A helical minibinder against a DUF2203 family protein

The target is a DUF2203 family protein from Candidatus Marinimicrobia, and the sequence shown may be just one domain of it. Its site is largely helical, with exposed nonpolar side chains bordered by charged ones, and takes in some neighbouring strands and loops.

Target sequence: MNFPVKDKLFSVEEANTLLPEIRTILDEFKDRKQMFFELKEEIIELTEIVDSEEYRSEELSKKERIMRATSKEIENLFEEIAELGCVVKDIDNGLVDFISIFKGRKVFLCWKQGEDKVSWYHDMQTGFTGRKKINDPVEFKNILV

Starting binder sequence: MRKELEVAAERLQDRREPLERLISDEEFASRNPSIVAFMREIYDEYGKVIDRLEELIRRLARR

A model of the two together, with the target as the first chain:
């Protein structure tokens, strides 16, 4: 059996149904990633400016606390997208795959943020650059005994 | 001031532990390569901040 108990299989329609949630998660990830790295740079700058003032120590502590909270929010976004059952192949470029079955074999339905709907698939081993156009969406996940 | 910096460094160290466990899990990493790559990046950034805090703590200790 090539399908672990936790793998969720998708039809094209099922994958398309999830795209609004996936777009929201990916957009939030981009915002939180920017916040995290901005806070990190600000903390580094505060440590270089130096010195003994209590106010600066409080500012550094506050930024460090917010940086930790931001990374936790990112971890929560990863949990949310994992609960949807899709596979994030490239979080920065918004490349998401959905496990499906096409003509008796396991394939990935492929979507990239910016695309209107799931329109492509590829074999498990070829990835985004080898993706092929979906001609008939009903042929995916229609494996009968 | 110095105590607050030490607490901050300790809290950042504590946040690295969950990340390290997931990064080192071969099954999780094979299924989630983009996520693990990002978790490794966060882990490294925490390390940079911790190093700077410890350097600052050492400088303040010489006063």
């Amino acid at each position: 059996m090539n399908f672990p108990v936790k793998d969720k299989l998708f039809s094209v329609e099922e994958a398309n149904t999830l795209l609004p949630e996936i777009r929201t998660i990916l957009d939030e990830f981009k915002d939180r990633k920017q916040m995290f790295f901005e806070l990190k740079e600000e903390i580094i700058e505060l440590t270089e400016i130096v010195d003994s003032e209590e106010y600066r120590s409080e500012e550094l502590s506050k930024k460090e606390r917010i940086m930790r909270a931001t990374s936790k929010e990112i971890e929560n976004l990863f949990e949310e997208i994992a609960e949807l059952g899709c596979v994030v192949k490239d979080i920065d470029n918004g490349l998401v795959d959905f496990i499906s079955i096409f003509k008796g074999r396991k394939v990935f339905l492929c979507w990239k943020q910016g695309e209107d709907k799931v329109s492509w698939y590829h074999d498990m081993q070829t990835g985004f650059t080898g993706r092929k156009k979906i001609n008939d969406p009903v042929e995916f996940k229609n494996i009968l005994v | 001031m110095r105590k607050e910096l030490e607490v901050a460094a300790e809290r950042l160290q504590d946040r690295r532990e969950p990340l390290e466990r997931l990064i080192s899990d071969e099954e999780f990493a094979s299924r989630n390569p983009s996520i693990v790559a990002f978790m490794r990046e966060i882990y490294d950034e925490y390390g940079k901040v911790i190093d700077r805090l410890e350097e600052l703590i050492r400088r303040l200790a010489r006063r």

The 63-residue binder engages the site mainly through its first and third helices. The third runs across target F78, F36 and M67 toward T47, while the first lies along target L60, E64, R68 and E75. All structures here are computed models, and the binding outcomes are predictions drawn from them, not measurements. Each trial makes replacements in the best design so far and is compared with it.

The first trial combines L12I and F38M, and the ranking hardly moves. In the first helix, I12 keeps target E64 and M67 but loses R68. In the third, M38 retains target F29, K33 and F78, giving up F37 and I74 and reaching I91. A flexible nonpolar chain seems an adequate substitute for the ring. The starting design is retained.

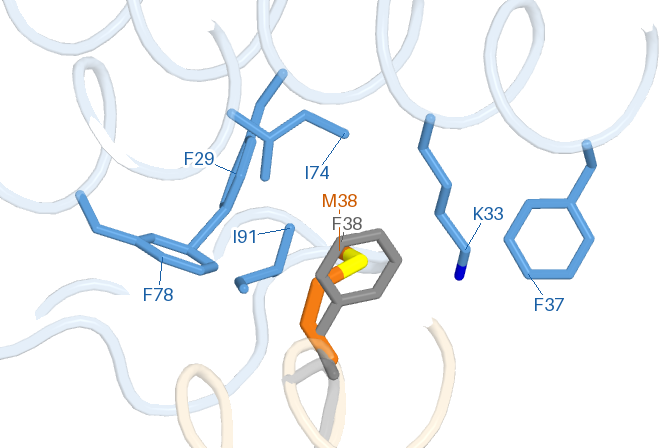
F38M with target F29, K33, F37, I74, F78 and I91; in close-ups the old side chain is gray, the new one orange and the target's residues blue. Here and below, any dashes link polar atoms that lie close in one sampled model; only those that persist from model to model count as bonds in the text.

With R11W and R52N, the design ranks far lower. W11 removes a positive charge beside target R68 and adds contact with S71, but binder L12 loses E64 and R68. In the third helix, N52 hydrogen-bonds to target T47 and forfeits the arginine's salt bridge to target E48. Either the lost ion pair or the bulky indole could be responsible, and both replacements are dropped.

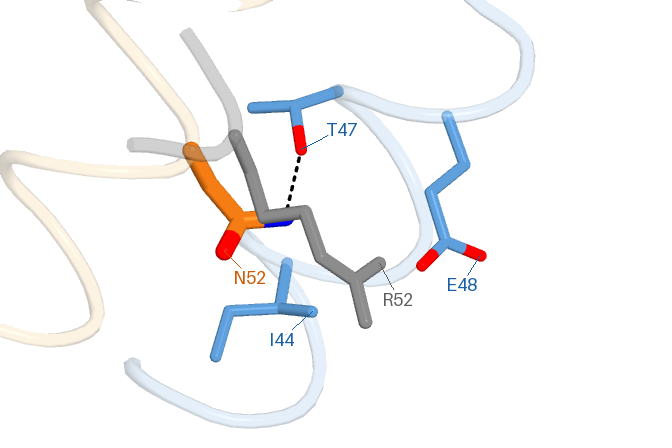
R52N with target I44, T47 and E48.

L12A, L53Y and R63Q together leave predicted binding about the same. Alanine is too short to keep the leucine's contacts with target E64, M67 and R68, whereas Y53 extends from target L60 to I43 and T47. The terminal residue makes no lasting contact in either form. Gains and losses may cancel, and nothing is carried forward.

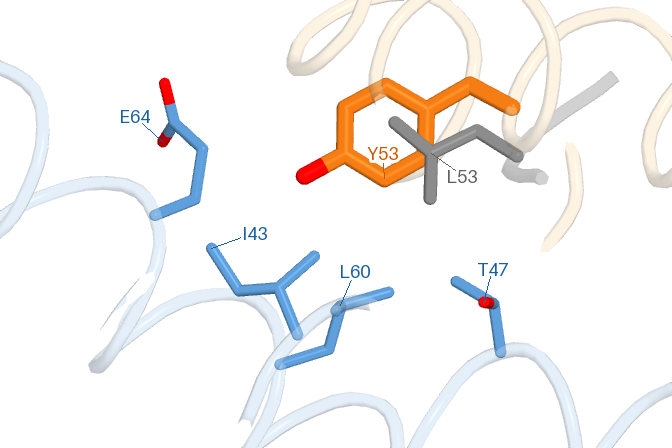
L53Y with target I43, T47, L60 and E64.

The next trial makes E4K, R59G and L60I, which are expected neither to help nor to hurt. Near the start of the first helix, K4 trades a hydrogen bond to target S57 for salt bridges with E54 and E58. Binder positions 59 and 60 have little contact before or after. The new ion pairs may be too exposed to water to add much, and the set is not kept.

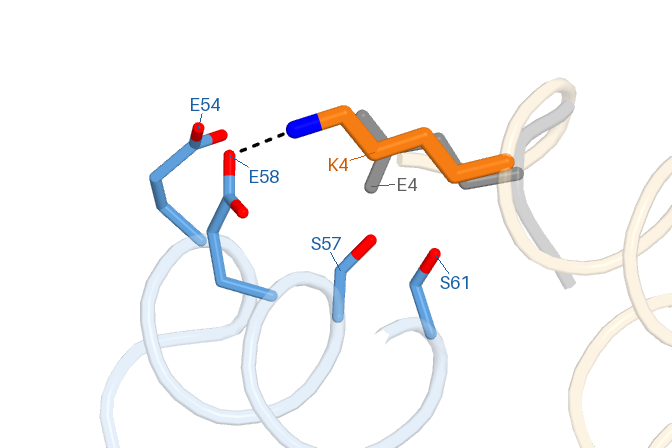
E4K with target E54, S57, E58 and S61.

E4R with R63L also ranks level with the start. Arginine preserves the hydrogen bond to target S57, pairs with E54 and lies against E58 and S61, while L63 stays clear of the target. Again, a complementary charge on this acidic edge brings no evident advantage, and the starting design stands.

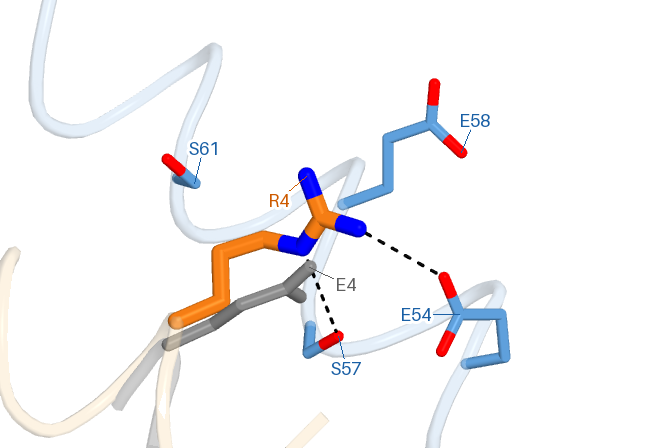
E4R with target E54, S57, E58 and S61.

When N32E and Y46F are introduced, the modelled interface improves. E32, in the loop before the third helix, gains a hydrogen bond to the backbone of target V88. F46 gives up the tyrosine's hydrogen bond to target S71, but remains against F36 and M67 and now rests on R68 and S71 too. A hydroxyl must shed water to enter an interface, so a plain ring may suit this spot better, although the two effects cannot be separated. This becomes the best design so far.

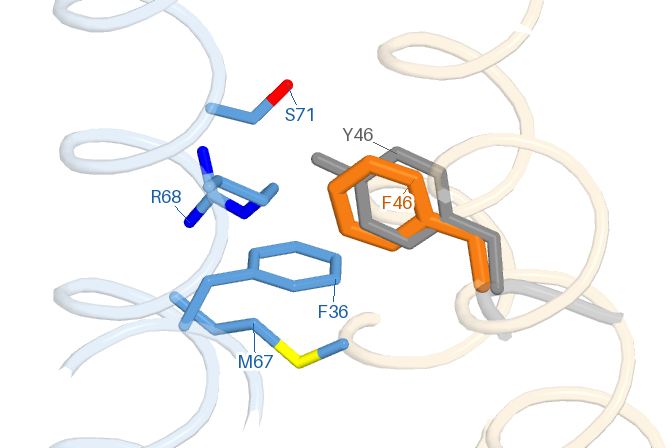
Y46F with target F36, M67, R68 and S71.

Adding R31W and F46W gives a design predicted to bind much more weakly. W31, in the second helix, shifts from target V5 to F3. W46 has the same neighbours as the phenylalanine, yet binder F38 loses target F37, I42 loses I74, and E32 exchanges its backbone hydrogen bond for a salt bridge with K89. The larger ring may be displacing the third helix, though W31 could contribute. Neither is kept.

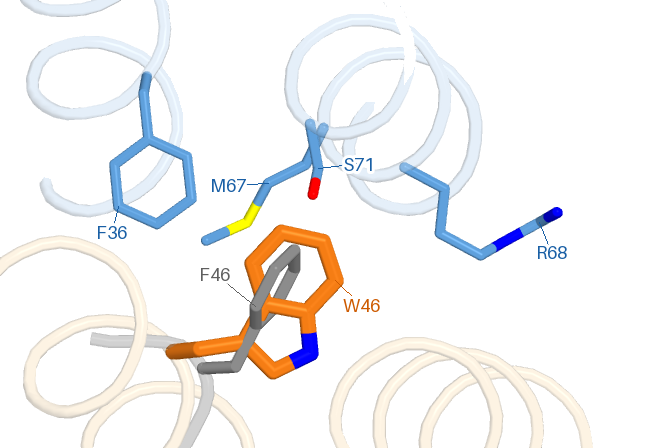
F46W with target F36, M67, R68 and S71.

L19D and V49R send the design far down the ranking. No reliable bound arrangement emerges, so only the old contacts offer clues. L19 in the first helix lies against target E75, and V49 in the third against K40 and M67. Each replacement would put a charge beside one of the same sign, in place of a nonpolar group, which plausibly explains the result. Both are discarded.

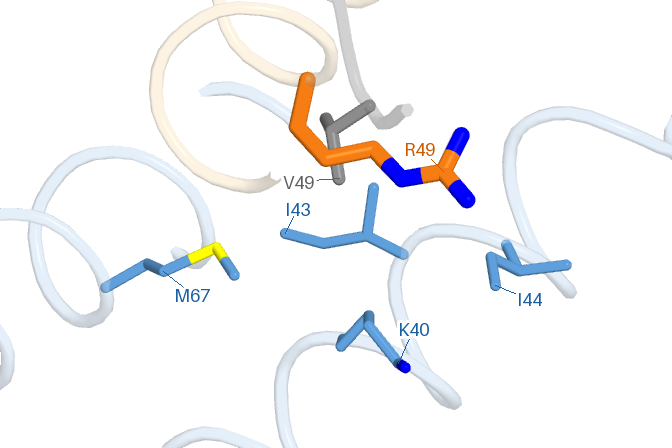
V49R with target K40, I43, I44 and M67.

Under R31H, E45D and L53P, the modelled interface deteriorates sharply. H31 lets go of target V5. The shorter D45 keeps the salt bridge to target K40 but no longer reaches F37. P53 only grazes T47 and L60, where leucine sat firmly against the latter. Proline lacks the backbone NH needed within a helix and is the likeliest cause, though it is not tested alone. The set is dropped.

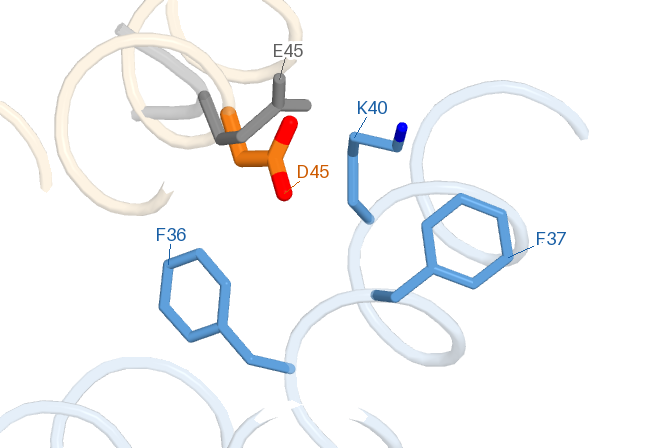
E45D with target F36, F37 and K40.

M1Y and M39F make no appreciable difference to the ranking. The terminal tyrosine meets target E53 and S57, and F39 in the third helix adds F3 and E75 to the methionine's contact with F78. Meanwhile binder F38 loses target F37 and I42 loses I74, so the added bulk may merely redistribute contact. The best design so far is unchanged.

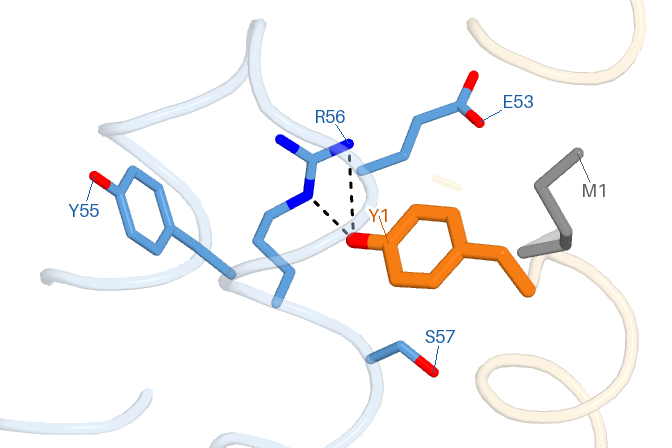
M1Y with target E53, Y55, R56 and S57.

After F38V and V49I, predicted binding is essentially as before. V38 holds only target F29 and F78, losing K33, F37 and I74. I49 adds target I43 to K40 and M67, and binder E41 gains a salt bridge to K33. These gains may offset the missing ring, but as with methionine, position 38 appears to tolerate another nonpolar residue. The pair is not adopted.

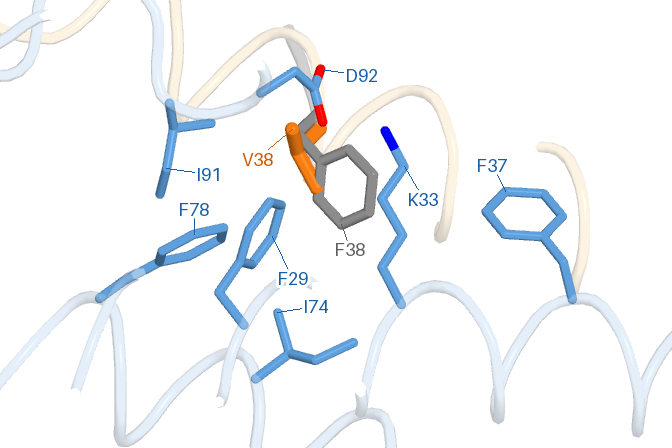
F38V with target F29, K33, F37, I74, F78, I91 and D92.

The pair E32M and F46K is expected to hurt badly. M32 replaces the backbone hydrogen bond with nonpolar contact to target A82, V87 and V88. K46 touches F36 and hydrogen-bonds to S71, but leaves M67 and R68. Placing a positive charge on this largely nonpolar surface, near target R68, is probably costly, although the change at 32 may share the blame. E32 and F46 stay.

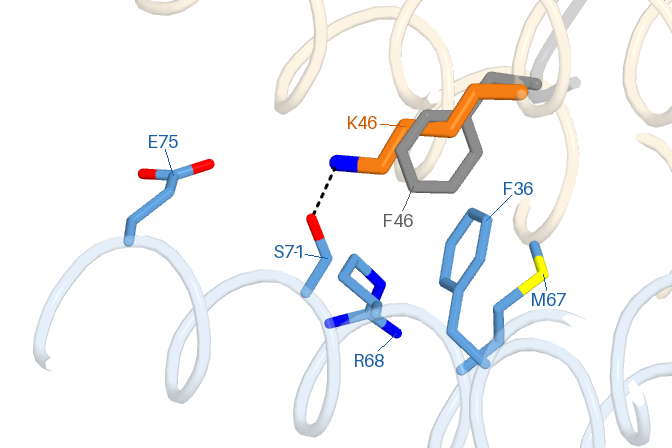
F46K with target F36, M67, R68, S71 and E75.

With L5I, K48L and V49F, the design ranks lower. I5 has only a faint contact with target L60, and L48 loses the lysine's slight touch on I44. F49 meets the same target residues as isoleucine did, K40, I43 and M67, but binder F46, a helical turn away, loses R68. Crowding between the rings is one possible reason, and poorer packing at position 5 another. None is retained.

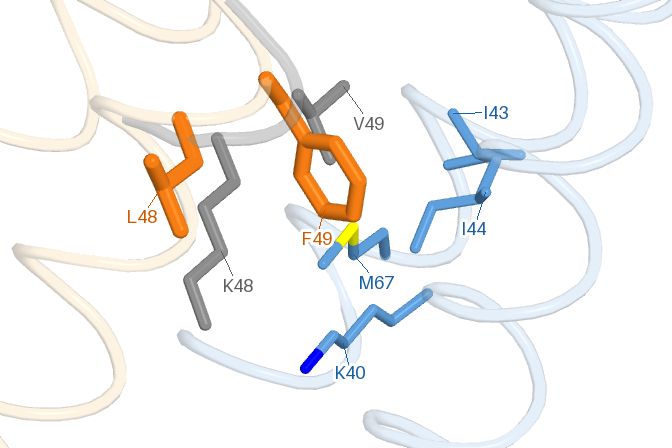
V49F and K48L with target K40, I43, I44 and M67.

E4H and R63M leave the modelled interface neither better nor worse. Histidine maintains the hydrogen bond to target S57, and M63 gives up a marginal contact with E53. Both positions seem too peripheral to matter much, and the replacements are set aside.

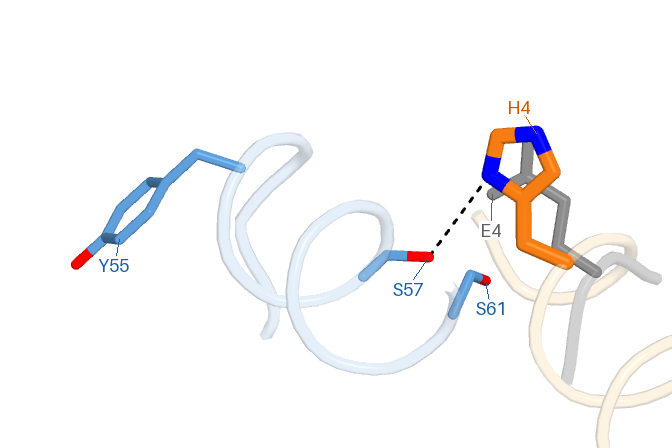
E4H with target Y55, S57 and S61.

E45D returns alongside R59I, and the design ranks about the same. D45 again keeps target F36 and the K40 salt bridge while losing F37, and I59, previously without a steady partner, brushes D51. This suggests that the earlier large decline came from L53P or R31H rather than the aspartate. The best design so far stands.

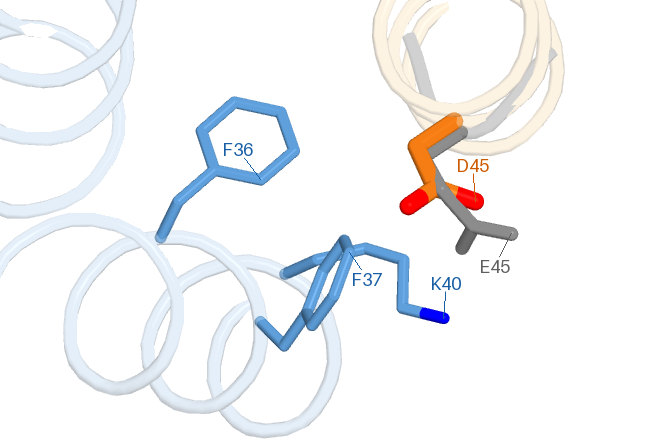
E45D with target F36, F37 and K40.

The combination of E4L, L12Y and I35W is predicted to bind more weakly. L4 exchanges the hydrogen bond to target S57 for contact with S61, and Y12 loses E64 and R68. Early in the third helix, W35 keeps target F78 but turns from V88 toward M1 and F3. Binder L5, R15 and L19 also lose contacts, suggesting that the larger side chains unseat the first helix. The set is dropped.

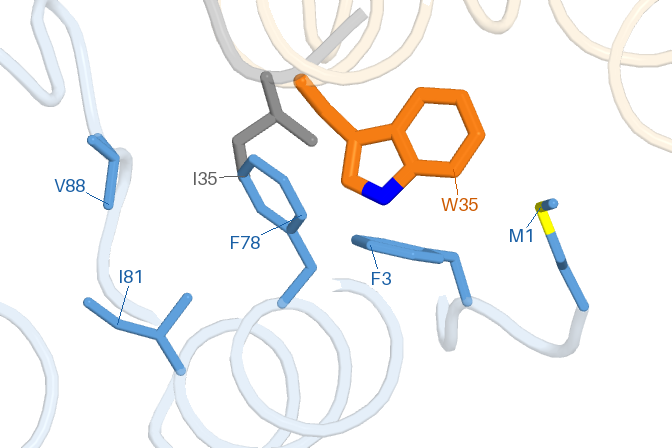
I35W with target M1, F3, F78, I81 and V88.

With I42L, E45G and K48E, all in the third helix, the design ranks higher. L42 keeps target F36 and I74. G45 surrenders the salt bridge to target K40 and most of its other contact, but binder E48 now pairs with that lysine, despite lying near target E41. Binder V49 also gains target I43. Moving the acid along the helix while removing a side chain may allow a closer fit, though glycine usually destabilizes helices and no replacement is isolated. All three are kept.

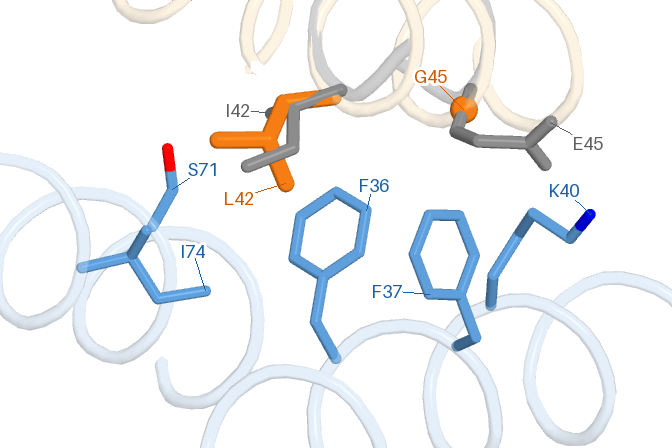
E45G and I42L with target F36, F37, K40, S71 and I74.

This design is the best overall. It carries N32E, I42L, E45G, Y46F and K48E, ranks above the start, and has a confidently modelled interface, although E32's hydrogen bond is not among its steady contacts.

Final binder sequence: MRKELEVAAERLQDRREPLERLISDEEFASREPSIVAFMRELYDGFGEVIDRLEELIRRLARR

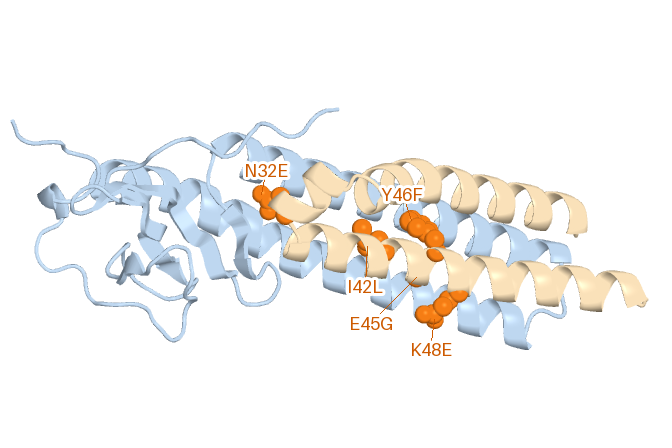
The whole final complex, with the target pale blue, the binder pale orange and the side chains that differ from the start as orange spheres.

For this target, the predictions favor a nonpolar face on the binder's third helix: I35 and M39 against target F78, a hydrophobic residue at 38 near F29, leucine at 42 against F36 and I74, phenylalanine at 46 against F36 and M67, and valine or isoleucine at 49. At the borders, the best design pairs binder E48 with target K40, binder R52 with target E48, and binder R15 with target E75. L5, L12 and L19 help seat the first helix, while positions 4, 59 and 63 appear permissive.

Because the replacements come in groups, the warnings are inferences. The predictions disfavor designs with tryptophan or lysine at 46, arginine or phenylalanine at 49, aspartate at 19, proline at 53 or asparagine at 52, as well as those with tryptophan at 11, 31 or 35. They favor a well-fitting nonpolar core with complementary charges beside it over simply adding bulk or contacts.